Q: An arginine sits in a loop of the target, beside a nonpolar patch. The protein is hypoxanthine-guanine phosphoribosyltransferase from Chloroflexota, and its partner is an 82-residue minibinder.

Target: MHLLWAFEEVQAAIRQVAKSIDDLYSGDQAVNLVPVLTGAMPFCSGLAMELERLTPGKWCIAPVFVSTYLDDGLVREPMIEFPSKFNESIDPHSPVVIIDDLLDTGATMGHLVQEFKRGGFEEVAVCVLVDKPSARKIDLSPDFCGLVSDSDAWLVGYGMDTEKRYRALDGIYTLEQAPSQPDQKQLDFQIE

Starting binder: HRVRLSRRQIEYMRRLFDMFAEFIDDEDEAEEYLFDSEEFEEFFIVSAVLNVPSDGDDAVEYTYDEVRELFGDFLAEFAARQ

Predicted starting complex, target first:
Amino acid sequence: MHLLWAFEEVQAAIRQVAKSIDDLYSGDQAVNLVPVLTGAMPFCSGLAMELERLTPGKWCIAPVFVSTYLDDGLVREPMIEFPSKFNESIDPHSPVVIIDDLLDTGATMGHLVQEFKRGGFEEVAVCVLVDKPSARKIDLSPDFCGLVSDSDAWLVGYGMDTEKRYRALDGIYTLEQAPSQPDQKQLDFQIE
Amino acid sequence: HRVRLSRRQIEYMRRLFDMFAEFIDDEDEAEEYLFDSEEFEEFFIVSAVLNVPSDGDDAVEYTYDEVRELFGDFLAEFAARQ
Repeated sequence: MHLLWAFEEVQAAIRQVAKSIDDLYSGDQAVNLVPVLTGAMPFCSGLAMELERLTPGKWCIAPVFVSTYLDDGLVREPMIEFPSKFNESIDPHSPVVIIDDLLDTGATMGHLVQEFKRGGFEEVAVCVLVDKPSARKIDLSPDFCGLVSDSDAWLVGYGMDTEKRYRALDGIYTLEQAPSQPDQKQLDFQIE
Repeated sequence: HRVRLSRRQIEYMRRLFDMFAEFIDDEDEAEEYLFDSEEFEEFFIVSAVLNVPSDGDDAVEYTYDEVRELFGDFLAEFAARQ
């Protein structure tokens, strides 16, 4: 296991992402933050607290949950679950920033962006702690990212795991042993 | 299993709980999202540990049952403010 970013580097990245978001939306009265739970919780909690410190009262939190459903033999797709009060939590006339810990293939995030656009949101941005562009399968780039990994090595720490281990590491590490399949991603979400 | 939490880390967990509890309509939905998943409770702890430096001498060890009691207290406090 090799340390890629230490705690202080991750914390500085979160503060820089918060500053970038606050600057971009300085002309807006409200912004919807849509964390993709549960994986984004450590990143989103730090980011949201920083944003609230920068501009109190501007940030509407409206989380969604993403799970992998069992395929009956054809296609595995992520299922997006909206809590019952989601529509009351979101401001339909404000920008949306979808927040996740990692952007790898982009399949889940791409699906979410389309869902919000179909819902009538004109401004939909993508925010991630780590961008992993070598894993990308679709034409998508983050509008905000804290850190960029230039390899396809498996990442753990800061909420990211392998087999539910290593989430609480206070830095981000690469594993020497990749998953057995070259296109396998983080365990919480799989794309064939 | 035990976890060491400072007063500031517990306060962070409480603030984070309040932030996400606003979209909870009733006790059954709260139980589904916040209490029926051990993984979800773990993410609150991980979030506090990673976002609040443990630089004080006031950290106390909590058993798993004591952490669940903290979340029960958070829910009761949130409900009383409704």

How does the binder meet this site?

A: All structures and binding effects here are computed, not measured. Binder E39 pairs with that arginine, target R167, while binder F20, F40 and F43 cover the patch around target L37, M41 and P63. Each mutant is compared with the template, the best design so far.

Q: Could M19L+V67I give the binder a tighter hold?

A: No, the predicted hold stays similar, so the template stands. In the first helix, leucine rests on target I61 as methionine does. Binder position 67 makes no lasting contact either way.

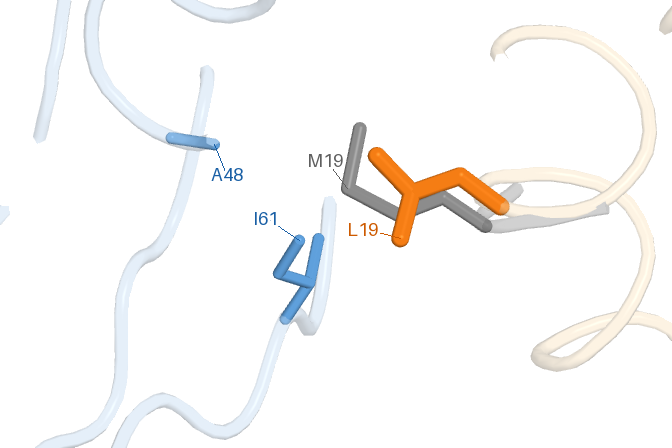
M19L near target A48 and I61, with the old side chain gray, the new one orange and target residues blue. These views use one predicted model apiece and draw its polar contacts as dashes; the text counts only contacts that most of the models share.

Q: Does I24F+E39D make the binder stick better?

A: Yes, predicted binding improves, and this becomes the template. Both replacements are in loops. Binder I24 only grazes target K85, whereas F24 lies against target F65 and P83, ring-shaped neighbours that suit an aromatic side chain. The shorter D39 keeps the salt bridge to target R167 but loses that to K164. The added packing plausibly helps, though neither replacement is isolated.

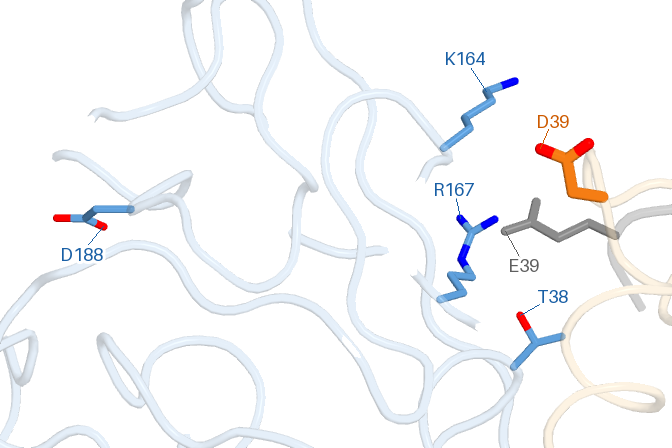
E39D with target T38, K164 and R167.

Q: Can F20K+S37T out-bind the template?

A: No, it is predicted to fall far short and is dropped. Binder F20 sits against target L37, M41 and P63, where burying a charge would probably be costly, while loop residue S37 has no stable contact. The mutant has no reliably modelled pose, so this explanation is tentative.

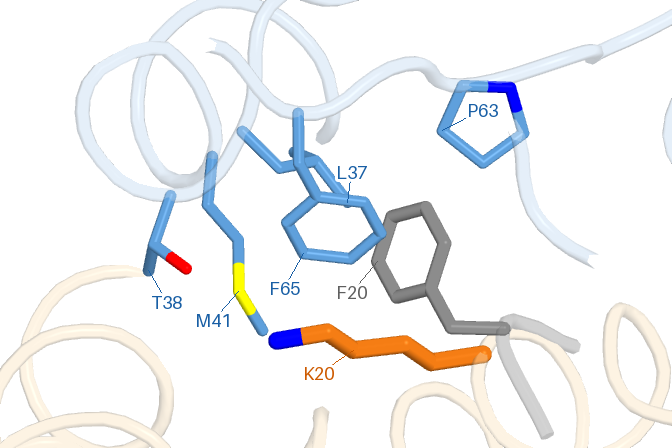
F20K with target L37, M41 and P63.

Q: Would F24I+F43A mature affinity?

A: No, predicted affinity erodes, and the template stays. Isoleucine gives up the packing on target F65 and P83. In the third helix, binder F43 spans target T38, G39, M41 and R167, but alanine reaches only M41. Either loss could contribute.

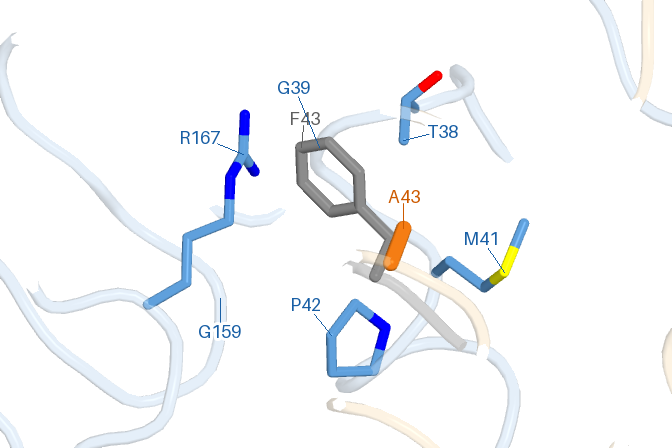
F43A with target T38, G39, M41 and R167.

Q: Is F43V+F44A likely to harm binding?

A: No, it is predicted to be neutral and is not adopted. Valine still reaches target T38, M41 and R167, although its neighbour, now alanine, hardly meets M41. Neither ring seems essential here, though a new hydrogen bond from binder Y33 to target E81 may compensate.

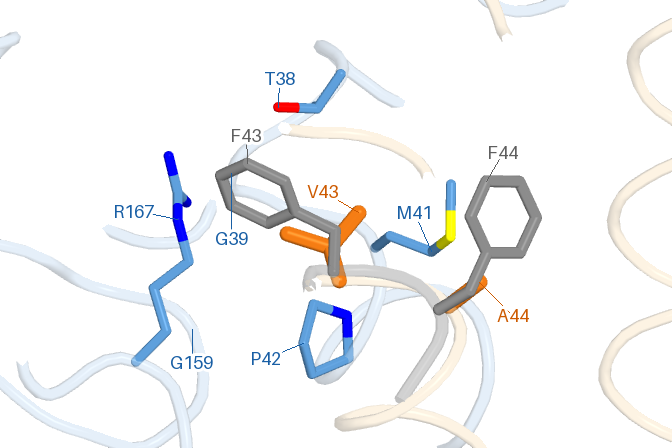
F43V+F44A with target T38, M41 and R167.

Q: Is F24I+E42Q a neutral change?

A: No, it is predicted to be detrimental and is set aside. Isoleucine again loses target F65 and P83. In the third helix, binder E42 forms a salt bridge with target R167, which uncharged glutamine only brushes. Both losses are plausible causes.

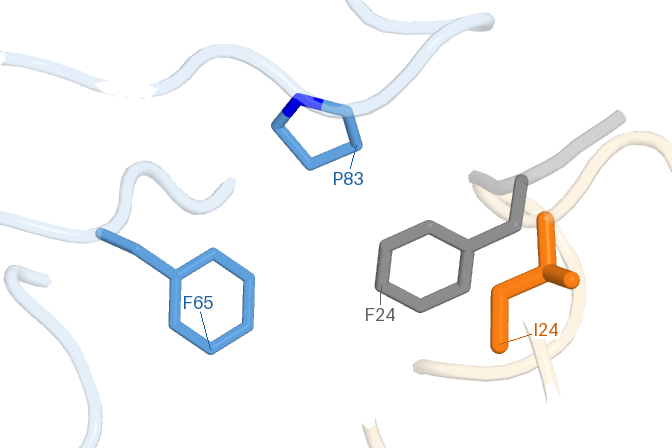
F24I with target F65 and P83.

Q: Could F23Q+V49L tighten the hold?

A: Yes, the predicted hold is tighter, making this the template. Binder F23, in the first helix, contacts target I61, A62, P63, P83 and S89. Glutamine retains P63 and P83 and hydrogen-bonds to S89, while its backbone bonds to target S84 as well as K85. An amide seems suited to this partly polar edge. Position 49 stays off the target, but an indirect contribution is possible.

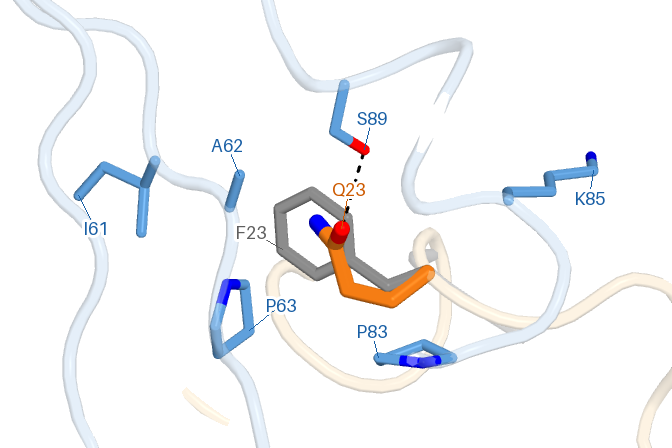
F23Q with target P63, P83, K85 and S89.

Q: Does F40A+V46A improve sticking?

A: No, predicted binding stays roughly level, and the template is unchanged. Binder F40 has no persistent contact by now. In the same helix, alanine at 46 loses target R167 but keeps P42 and A168, which apparently suffices.

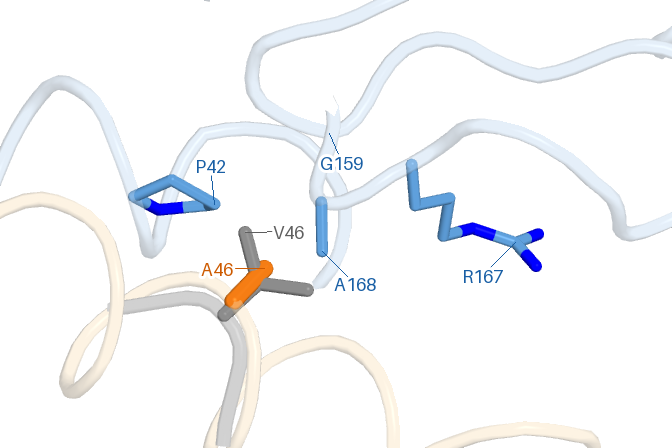
V46A with target P42, R167 and A168.

Q: Can Y12R+F20M outdo the template?

A: No, it falls far short in the prediction and is discarded. In the first helix, arginine preserves tyrosine's hydrogen bond to target S45 and packing on M49. Methionine keeps target M41 and P63 but misses L37, and binder L16 loses M41. Thinner cover of the nonpolar patch may be responsible, though arginine could share the blame.

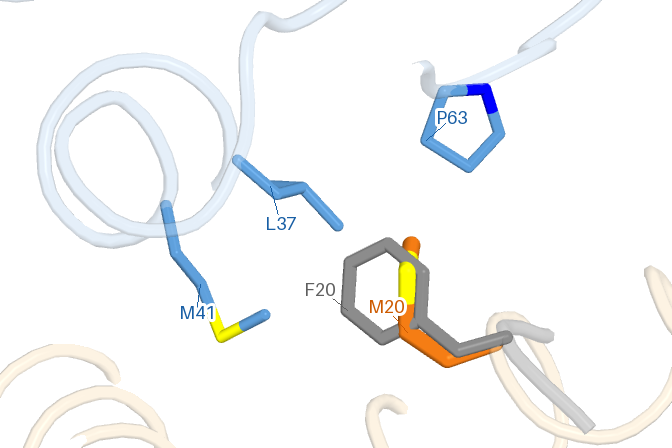
F20M with target L37, M41 and P63.

Q: Would Y12W+N51W be affinity-maturing?

A: No, predicted affinity drops sharply, so neither is kept. W12 lies on target S45 and M49, and W51, in the third helix, spreads over target Q11, I14, G46 and M49. Both positions lose their hydrogen bonds to S45. The bulky rings may crowd this helical surface despite the added contact.

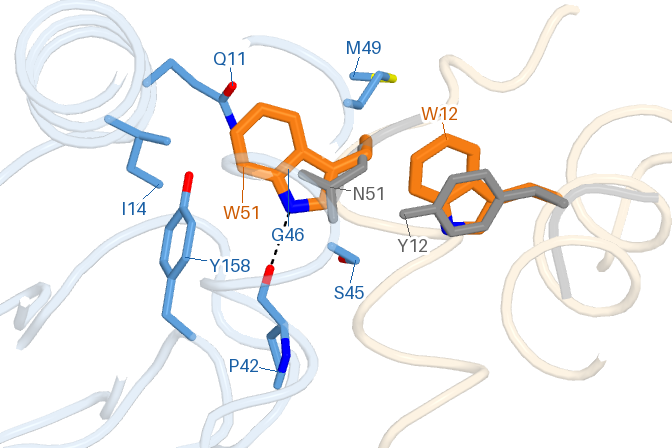
Y12W+N51W with target Q11, I14, S45, G46 and M49.

Q: Is L16I+Q23K likely to be harmful?

A: Yes, it is predicted to be very harmful, and the template stands. In the first helix, isoleucine keeps target M41 but loses S45. Lysine gains a hydrogen bond to target I61's backbone but forfeits those to S89 and the S84 backbone. Its charge near target K85 may be unfavorable, as may isoleucine's branching within a helix.

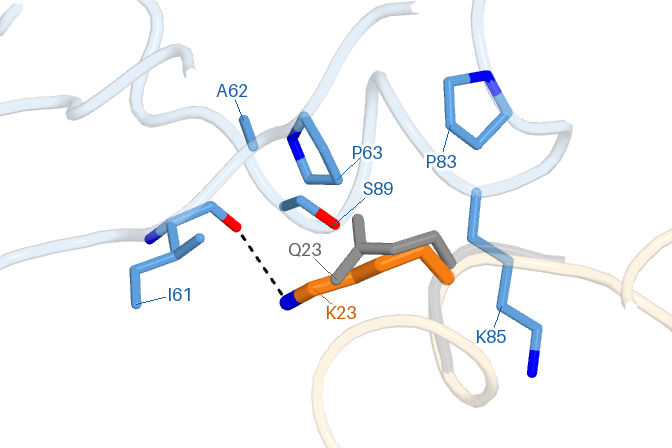
Q23K with target I61, P63, K85 and S89.

Q: Is F24K+S47T neutral for binding?

A: No, a large loss is predicted, and it is dropped. Lysine abandons target F65 and P83 and merely skims the like-charged K85. In the third helix, threonine rests on target M41 and P42, which serine hardly reaches, while binder L16 loses its packing. The missing ring is a likely cause, consistent with both F24I mutants.

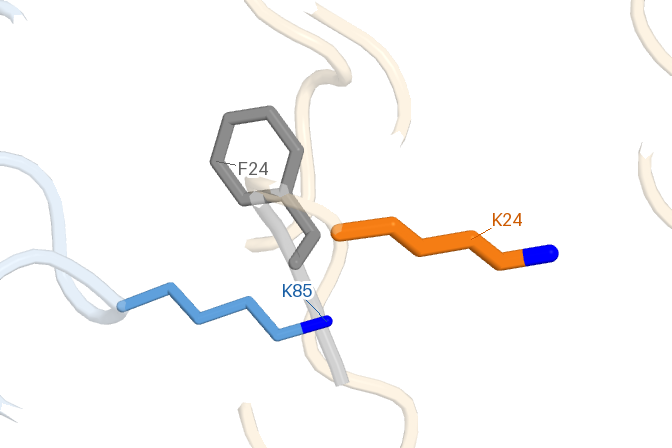
F24K near target K85, with the old binder laid onto the new pose.

Q: Could F43L+V46M grip more tightly?

A: No, the predicted grip is much looser, so the template remains. Leucine loses target G39, M41 and G159, methionine loses target P42, and binder E42's salt bridge to target R167 disappears. Since mutants with V43 or A46 hold level, the trouble may be shape, or excess length at 46, rather than simply the missing ring.

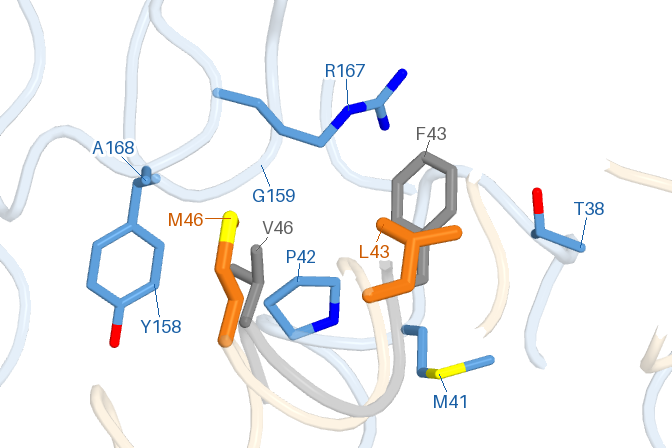
F43L+V46M with target T38, M41, P42 and R167.

Q: Does Y12E+F40Y make it stick better?

A: Yes, predicted binding improves, and this becomes the template. Glutamate loses the hydrogen bond to target S45 and scarcely meets M49, which binder N51 now contacts. Y40, like F40, has no lasting contact. These contacts do not explain the gain.

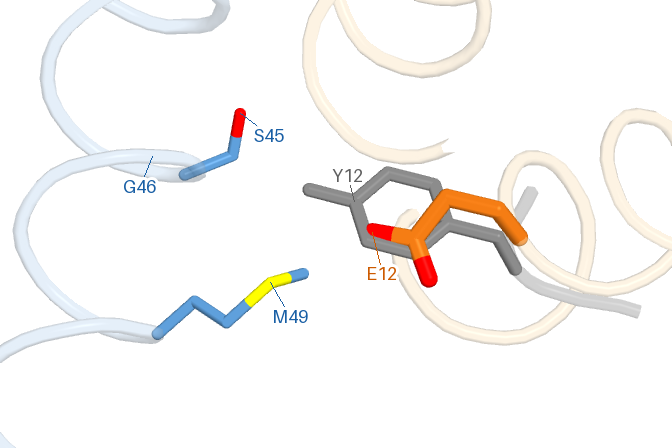
Y12E with target S45, G46 and M49.

Q: Can Y40A+E42Q out-bind the template?

A: No, it is predicted to fall short and is not kept. Neither residue at binder position 40 holds the target, while glutamine again forfeits the salt bridge to target R167. That loss is the likelier cause, as both E42Q mutants decline, though tyrosine may matter indirectly.

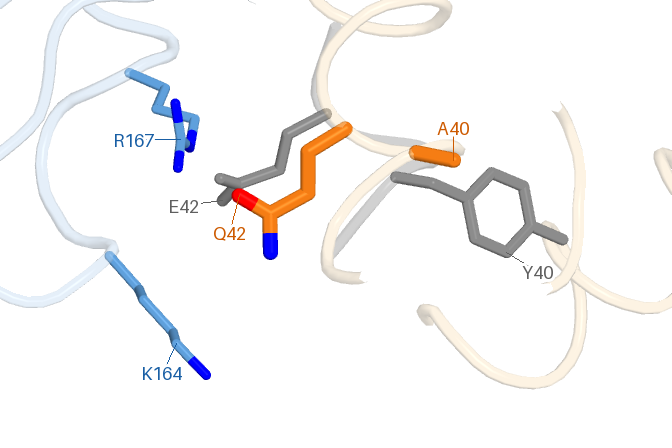
Y40A+E42Q with target K164 and R167.

Q: Which design is best overall?

A: The one carrying Y12E+F23Q+I24F+E39D+F40Y+V49L. It is predicted to bind far better than the start, with a confidently modelled interface.

Final binder: HRVRLSRRQIEEMRRLFDMFAEQFDDEDEAEEYLFDSEDYEEFFIVSALLNVPSDGDDAVEYTYDEVRELFGDFLAEFAARQ

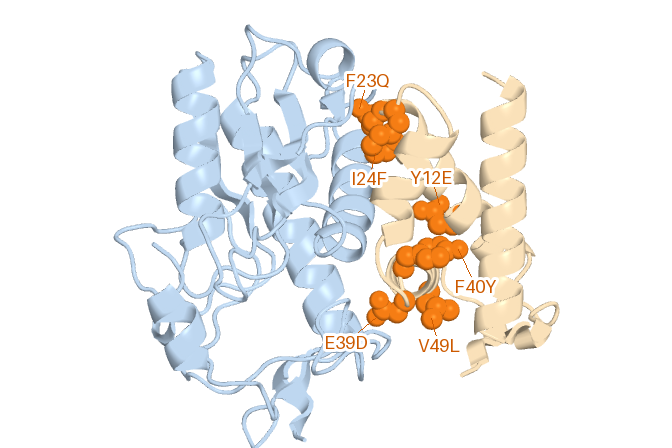
The final complex, with the target pale blue, the binder pale orange and side chains that differ from the start as orange spheres.

Q: What does this target want from a binder?

A: Replacements come in pairs, so these preferences are inferred. The predictions favor aromatic packing from binder F20 on target L37, M41 and P63, and from binder F24 on target F65 and P83. Binder position 43 suits phenylalanine or valine against target T38, M41 and R167, and 46 suits a compact nonpolar side chain over target P42 and A168.

Around that core, they favor acids at binder 39 and 42 facing target R167, glutamine at 23 bonding to target S89, and asparagine at 51 bonding to target S45. Binder E12 and Y40 are favored together, for unclear reasons.

The combinations to avoid, by these predictions, put lysine at binder 20, 23 or 24, remove the ring at 20 or 24, neutralize 42, pair leucine at 43 with methionine at 46, or place tryptophans at both 12 and 51.